# Substitutions in a minibinder against DhaM

The target is DhaM, the phosphotransferase subunit of the PTS-dependent dihydroxyacetone kinase from Lactococcus lactis subsp. lactis.

Target sequence: MTYGIVIVSHSPEIASGLKKLIREVAKNISLTAIGGLENGEIGTSFDRVMNAIEENEADNLLTFFDLGSARMNLDLVSEMTDKELTIFNVPLIEGAYTASALLEAGATFEAIKEQLEKMLIEK

Starting binder sequence: SRFKKYMRDQARPWDDRFDTEDDNAALAYAILVLRKLFEAGELLEANADEVYEDAKAFVENNTSLTDDQMKAFREAFYSLFDAGIEFVKRELNN

The predicted pose of the binder on its target:
């Protein structure tokens, strides 16, 4: 049972910056981040999200997103992958950072989920 | 889930018909809609044509399928709907 983190943003810069920030405290976790369209413009792409999910080595993915259409692509990708996705309606930066730090420290999925439930927002 | 895996397997013959970057989302949406009906216990009573019109609207607004691909999507949708019905009937008989 392996766990990993996936970050999906409409912005390539947000995705890459957040990954870099998280790597300062979570060097060993399976972490992928994707942002923007294939041409580098703002947006999300089903195929890019699918690739990020499949490229992550873990079988159980905690997923974080910035805006509503990224959530839709995560929902759709969840139907097409053999991996187990959990999609958290939490603030992107604080949610992904907290989950990653806890995962690096060896917290269980249940413990991570409990902490994230304190951050739930309507997105 | 066993339903999701079954439906994904049933969709496989259609994978090549939607060979553009965002058009793979069409099959995903069809499966998502059917899984929601299955989980709600409503699939056997669902009207296939009404569900198709909802799926068609999503595909038209969110993907770039050609007219030929839309014909293929219609065929795929009804094949998947029938597969979902068959899955439920088999589960009830076990």
């Amino acid at each position: 049972m392996t766990y990993g983190i996936v970050i999906v943003s409409h912005s390539p810069e947000i995705a890459s910056g957040l990954k870099k920030l998280i790597r300062e405290v979570a060097k060993n976790i399976s972490l992928t981040a994707i942002g923007g369209l294939e041409n580098g413009e703002i947006g999300t792409s089903f195929d890019r999200v699918m690739n990020a999910i499949e490229e992550n080595e873990a079988d159980n993915l905690l997923t974080f997103f910035d805006l509503g259409s990224a959530r839709m692509n995560l929902d759709l990708v969840s139907e097409m992958t053999d991996k187990e996705l959990t999609i958290f309606n939490v603030p992107l930066i604080e949610g992904a950072y907290t989950a990653s730090a806890l995962l690096e420290a060896g917290a269980t999925f249940e413990a991570i989920k409990e902490q994230l439930e304190k951050m739930l927002i309507e997105k | 889930s066993r339903f999701k895996k079954y439906m994904r397997d049933q969709a496989r013959p259609w994978d090549d018909r939607f060979d553009t970057e965002d058009d793979n989302a069409a099959l995903a949406y069809a499966i998502l809609v059917l899984r929601k009906l299955f989980e709600a216990g409503e699939l056997l009573e669902a009207n296939a044509d009404e569900v198709y019109e909802d799926a068609k609207a999503f595909v038209e607004n969110n993907t770039s399928l050609t007219d030929d691909q839309m014909k293929a999507f219609r065929e795929a949708f009804y094949s998947l709907f029938d597969a979902g019905i068959e899955f439920v009937k088999r589960e009830l008989n076990n």

All structures and outcomes here are computed predictions, and none has been tested experimentally.

## 1. E21R+L32V

E21R+L32V ranks far lower than the starting design, which remains the running best. On binder helix 2, E21 originally lies against target D47, near the like-charged E38, while L32 rests on target E79. Arginine looks suited to such acidic surroundings, but the variant has no reliable pose, and neither substitution can be blamed individually.

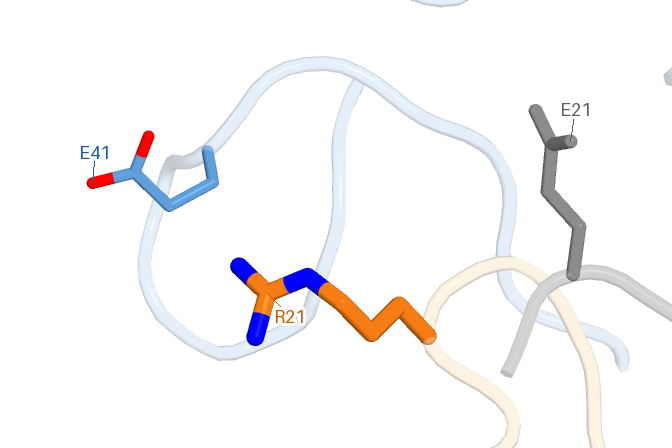
E21R near target E41, with the old binder laid onto the new pose, the old side chain gray, the new one orange and the target residue blue. Each close-up shows one of several predicted models, with close polar atoms joined by dashes; the text counts only contacts that most of the models share.

## 2. L27V+Y29F

L27V+Y29F ranks about level with the running best and is not kept. On helix 2, F29 covers target L76 as the tyrosine does, suggesting that the hydroxyl is dispensable. Shortening binder L27 removes only a glancing contact with target M80.

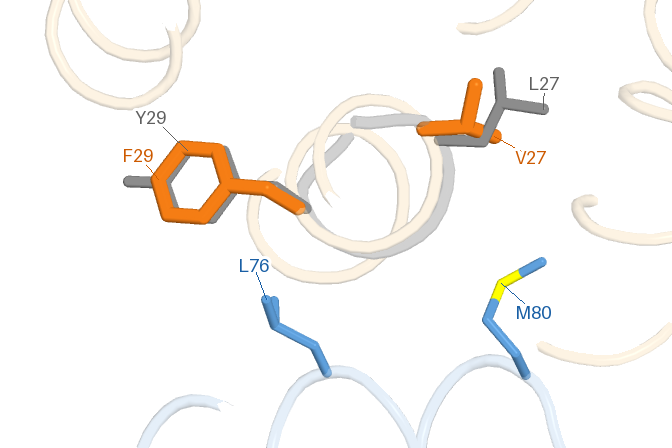
Y29F and L27V with target L76 and M80.

## 3. E21S+I31L

E21S+I31L ranks far higher and becomes the running best. Binder S21 hydrogen-bonds to both the backbone and side chain of target D47, and the negative charge near target E38 is gone. Binder L31 leans on target E79 just as isoleucine does. The contacts point to the serine, although the paired change cannot establish that.

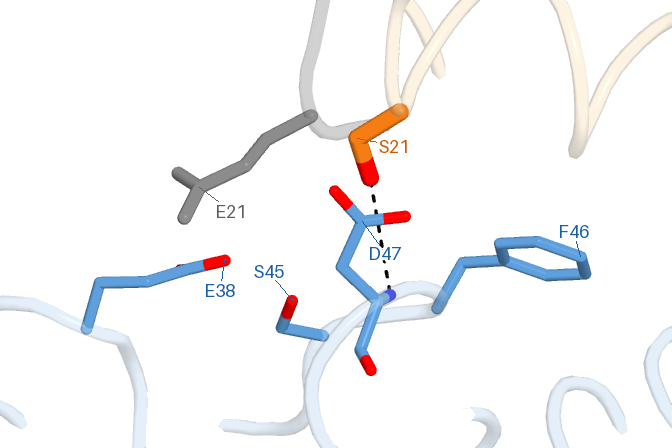
E21S with target E38, S45, F46 and D47.

## 4. A25K+Y29A

With A25K+Y29A, the design ranks far lower and cannot be placed confidently. In the running best, A25 sits against target F46 and Y29 against target L76. Putting a long, charged side chain at one hydrophobic contact while stripping the ring from the other plausibly spoils this face of helix 2.

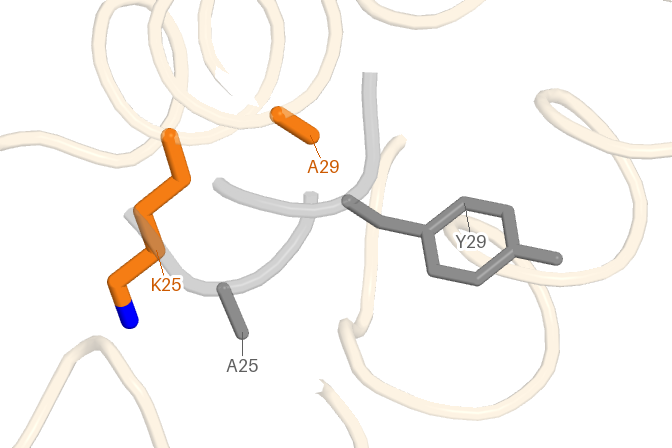
A25K and Y29A, with the old binder superimposed on the new pose.

## 5. Y29I+L32Y

Y29I+L32Y also ranks far lower. It replaces the helix 2 residues that meet target L76 and E79. The new contacts are unknown, so a poor fit of the branched isoleucine or the larger tyrosine is only a guess.

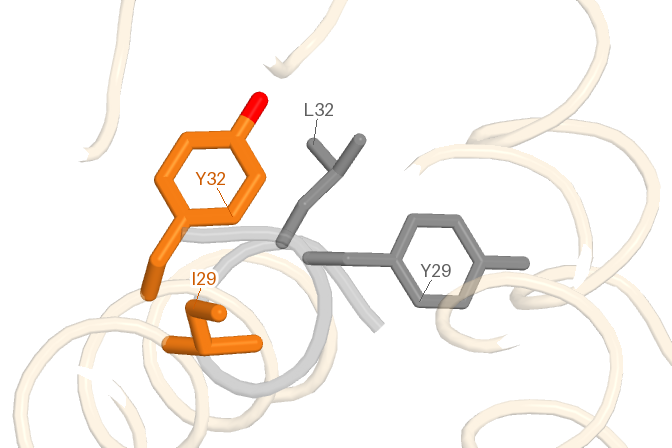
L32Y and Y29I, with the old binder overlaid on the new pose.

## 6. L32K+R35H

L32K+R35H leaves the ranking essentially unchanged and is not carried forward. Both binder positions still touch target E79, with H35 offering a hydrogen bond in place of arginine's salt bridge. Lysine's aliphatic stem may stand in for leucine. Elsewhere, binder R12 loses its salt bridge to target D82.

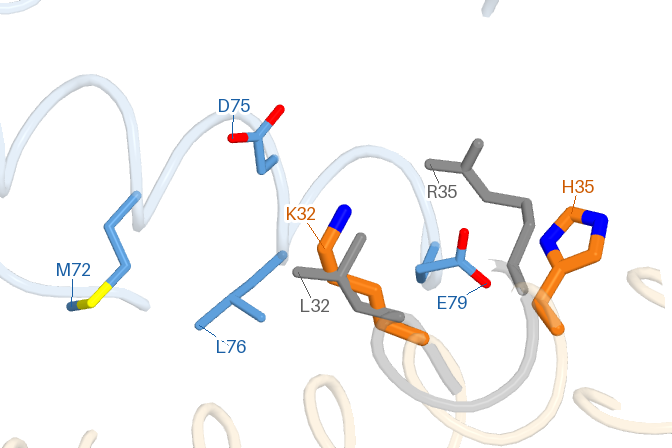
L32K and R35H with target M72, D75, L76 and E79.

## 7. A28Y

A28Y on its own ranks far lower. The methyl group of binder A28 nestles among target F46, L76 and M80, in the middle of the hydrophobic patch. No dependable pose emerges with tyrosine, most likely because the ring has no room and holds helix 2 off the surface.

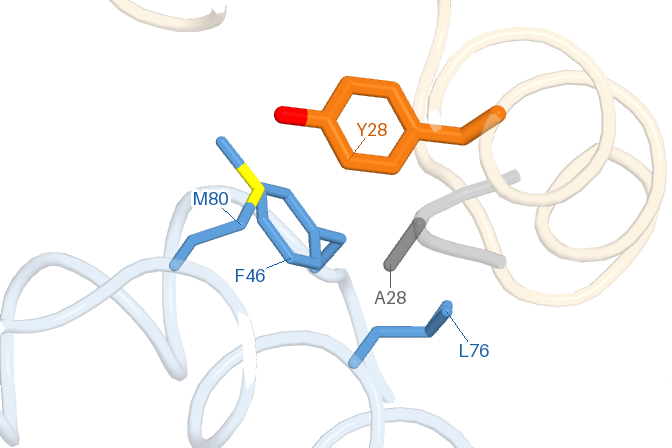
A28Y with target F46, L76 and M80, the old binder laid onto the new pose.

## 8. Q10Y

The Q10Y variant ranks far lower than the running best. Q10, on binder helix 1, makes no consistent contact with the target, yet tyrosine here leaves the binder's placement uncertain. The contacts do not explain this result.

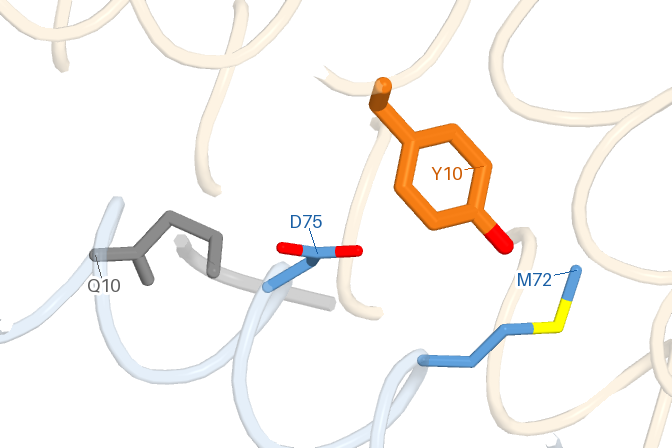
Q10Y with target M72 and D75, the old binder superimposed on the new pose.

## 9. S21D

S21D probably ranks lower, so serine stays. Binder D21 still touches target D47, but it loses serine's hydrogen bonds and brings two carboxylates together. Repulsion without compensating bonds would account for a drop, even though binder L32 and F58 pick up contacts with target L76.

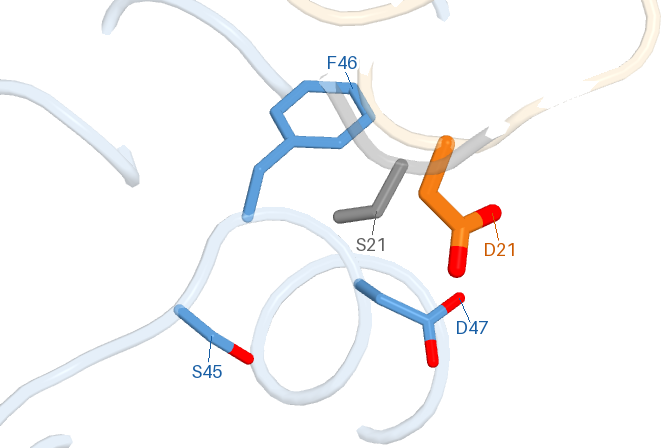
S21D with target S45, F46 and D47.

## 10. R8K+A25G

R8K+A25G ranks far lower and yields no trustworthy pose. In the running best, R8 on helix 1 lies along target M80 and hydrogen-bonds to its backbone, while binder A25 meets target F46. Glycine removes that methyl contact and tends to loosen helices, and lysine lacks arginine's broad guanidinium group. Either could contribute.

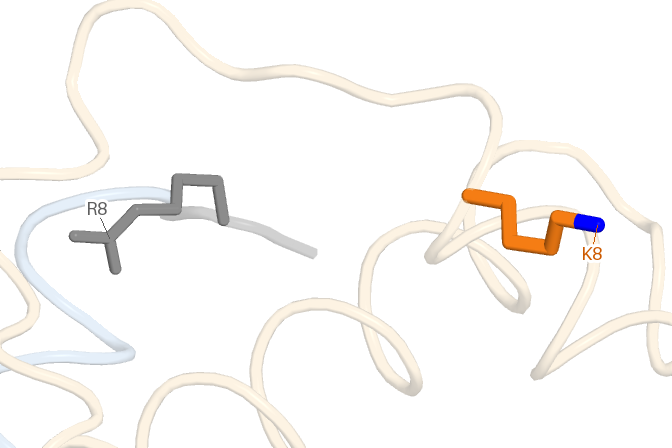
R8K, with the old binder overlaid on the new pose.

## 11. T63F

T63F ranks higher and joins E21S+I31L in the running best. The threonine, in a binder loop, has no lasting contact with the target, whereas phenylalanine reaches target M72 and L76. The ring appears to extend the buried hydrophobic surface. Polar contacts shift too: binder S21 gains hydrogen bonds to target S45 and the F46 backbone, and binder N24 takes over its bond to the target D47 side chain.

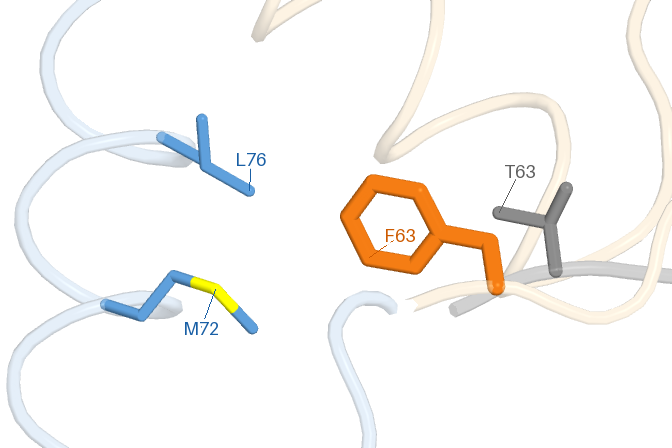
T63F with target M72 and L76.

## 12. D15Y+S21E

Against the updated running best, D15Y+S21E ranks lower. Y15 on helix 1 settles against target M80, which the aspartate only grazes. Binder E21 keeps hydrogen bonds to target S45 and the backbone of F46 and D47, but sets a negative charge beside D47. That unbalanced charge may be the cost, though binder K4 and R8 also lose hydrogen bonds to target S78 and M80, respectively.

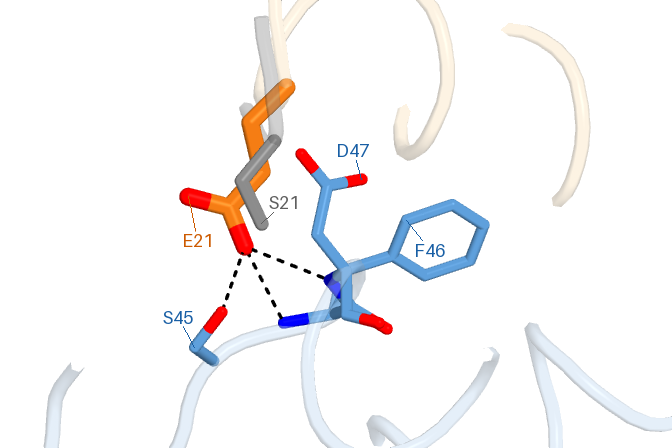
S21E with target S45, F46 and D47.

## 13. L27W+F58L

The pair L27W+F58L ranks lower. Despite its size, tryptophan on helix 2 only brushes target M80, where leucine now makes a proper contact. On helix 3, L58 gives up phenylalanine's contact with target M72, and binder F63 also comes away from target L76. Thinner coverage of the hydrophobic patch is the likely explanation.

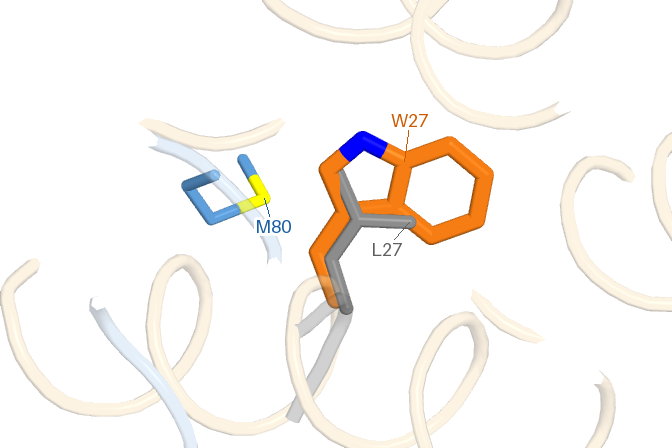
L27W with target M80.

## 14. N24F+A25V

N24F+A25V ranks about the same, leaving the running best in place. Binder F24 retains contact with target F46 and exchanges a hydrogen bond to D47 for packing against M80, perhaps an even trade. Binder V25 still meets target F46, so this position seems to accept a modestly larger hydrophobic group.

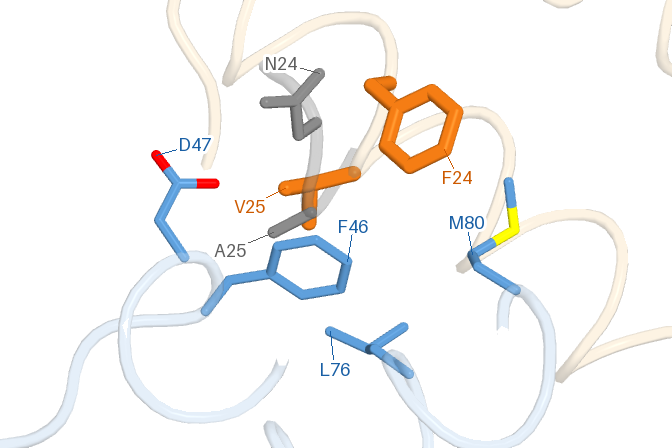
N24F and A25V with target F46, D47, L76 and M80.

## 15. R8K+K71E

R8K+K71E ranks slightly lower. Binder K8 preserves the contacts with target M80 and adds a hydrogen bond to the T81 backbone and a salt bridge to D82. Those gains may be cancelled as binder R12 loses its own bridge to D82 and binder K4 loses a bond to target S78. Position 71, on helix 4, has no stable target contact in either form. Such a mild drop suggests that glycine is the larger problem in R8K+A25G.

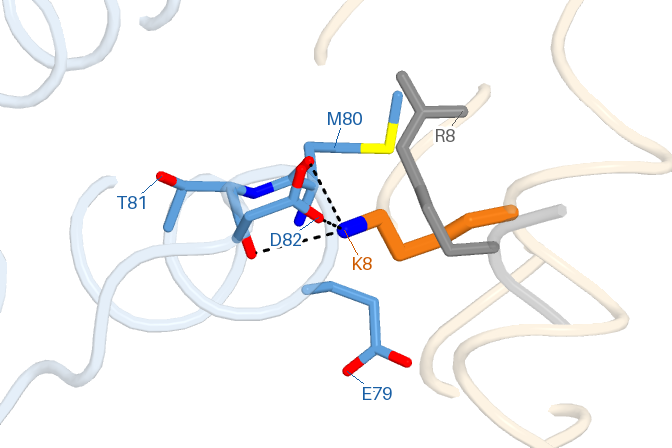
R8K with target E79, M80, T81 and D82.

## 16. R8Y+F63L

Combining R8Y+F63L gives a design that ranks far lower. Binder Y8 stays against target M80 but lacks the backbone hydrogen bond, and L63 in the loop no longer holds target M72 or L76. Polar links to target S45, S78 and D82 also disappear. Both substitutions remove contacts, so they may share the cost.

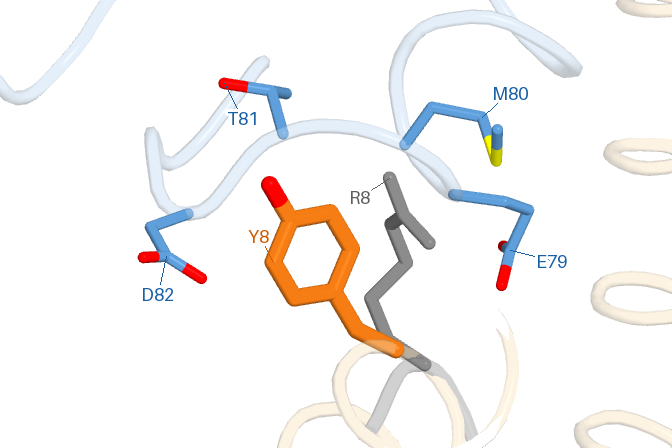
R8Y with target E79, M80, T81 and D82.

## 17. S21E+N24R

S21E+N24R ranks slightly higher and becomes the running best. Binder E21 again hydrogen-bonds to target S45 and the backbone of F46 and D47, with its charge close to D47. This time binder R24, one helical turn away, forms a salt bridge with D47 while resting on target F46. The arginine plausibly offsets the repulsion, which would explain the contrast with D15Y+S21E. Binder F63 loses its contact with target L76.

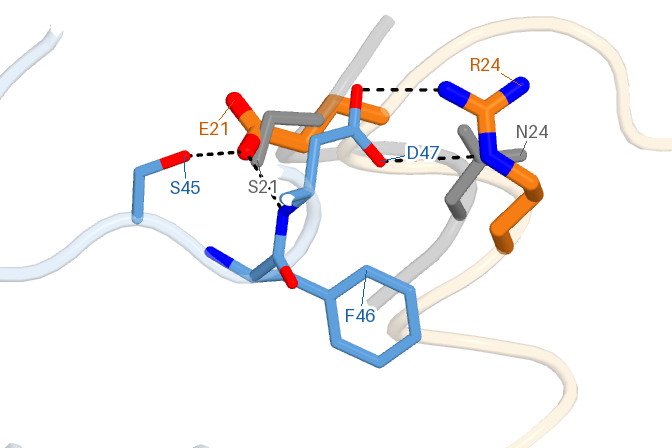
S21E and N24R with target S45, F46 and D47.

## The best design and what the target favors

Variant 17 is the best overall, ranking far higher than the start with a confidently predicted interface. It carries N24R+I31L+T63F, with position 21 back at its original glutamate.

Final binder sequence: SRFKKYMRDQARPWDDRFDTEDDRAALAYALLVLRKLFEAGELLEANADEVYEDAKAFVENNFSLTDDQMKAFREAFYSLFDAGIEFVKRELNN

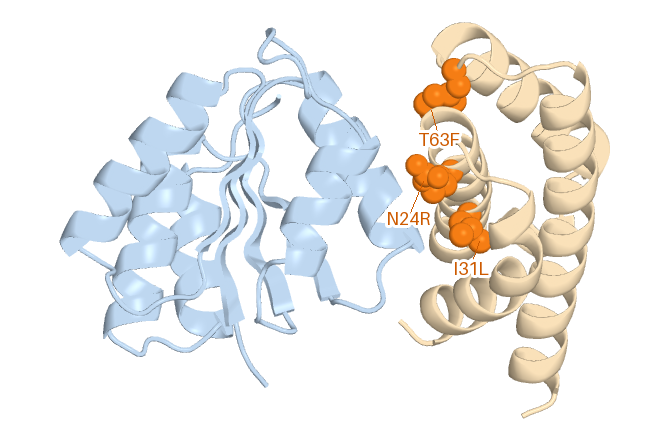
The whole final complex, with the target pale blue, the binder pale orange and side chains that differ from the start as orange spheres.

The predictions favor a binder whose helix 2 fits closely over target F46, L76 and M80. That means alanine at binder position 28, a small hydrophobic residue at 25 and an aromatic ring at 29. Phenylalanines at 58 and 63 are favored near target M72, with the benefit isolated only for F63.

Around this patch the target is acidic, and the preferred partners are mostly basic or hydrogen-bonding. Binder L31 and L32 lie against target E79 while R35 pairs with its charge, although K32 with H35 does about as well. On helix 1, K4 bonds to target S78, R8 to the target M80 backbone and R12 to target D82. Binder position 21 does best hydrogen-bonding to the target's S45 to D47 segment, either as serine or as glutamate accompanied by R24.

The predictions argue against bulk at binder position 28, tyrosine at 10 and, more tentatively, an uncompensated acid at 21. Paired substitutions also caution against lysine or glycine at 25 and against removing the rings at 29, 58 or 63.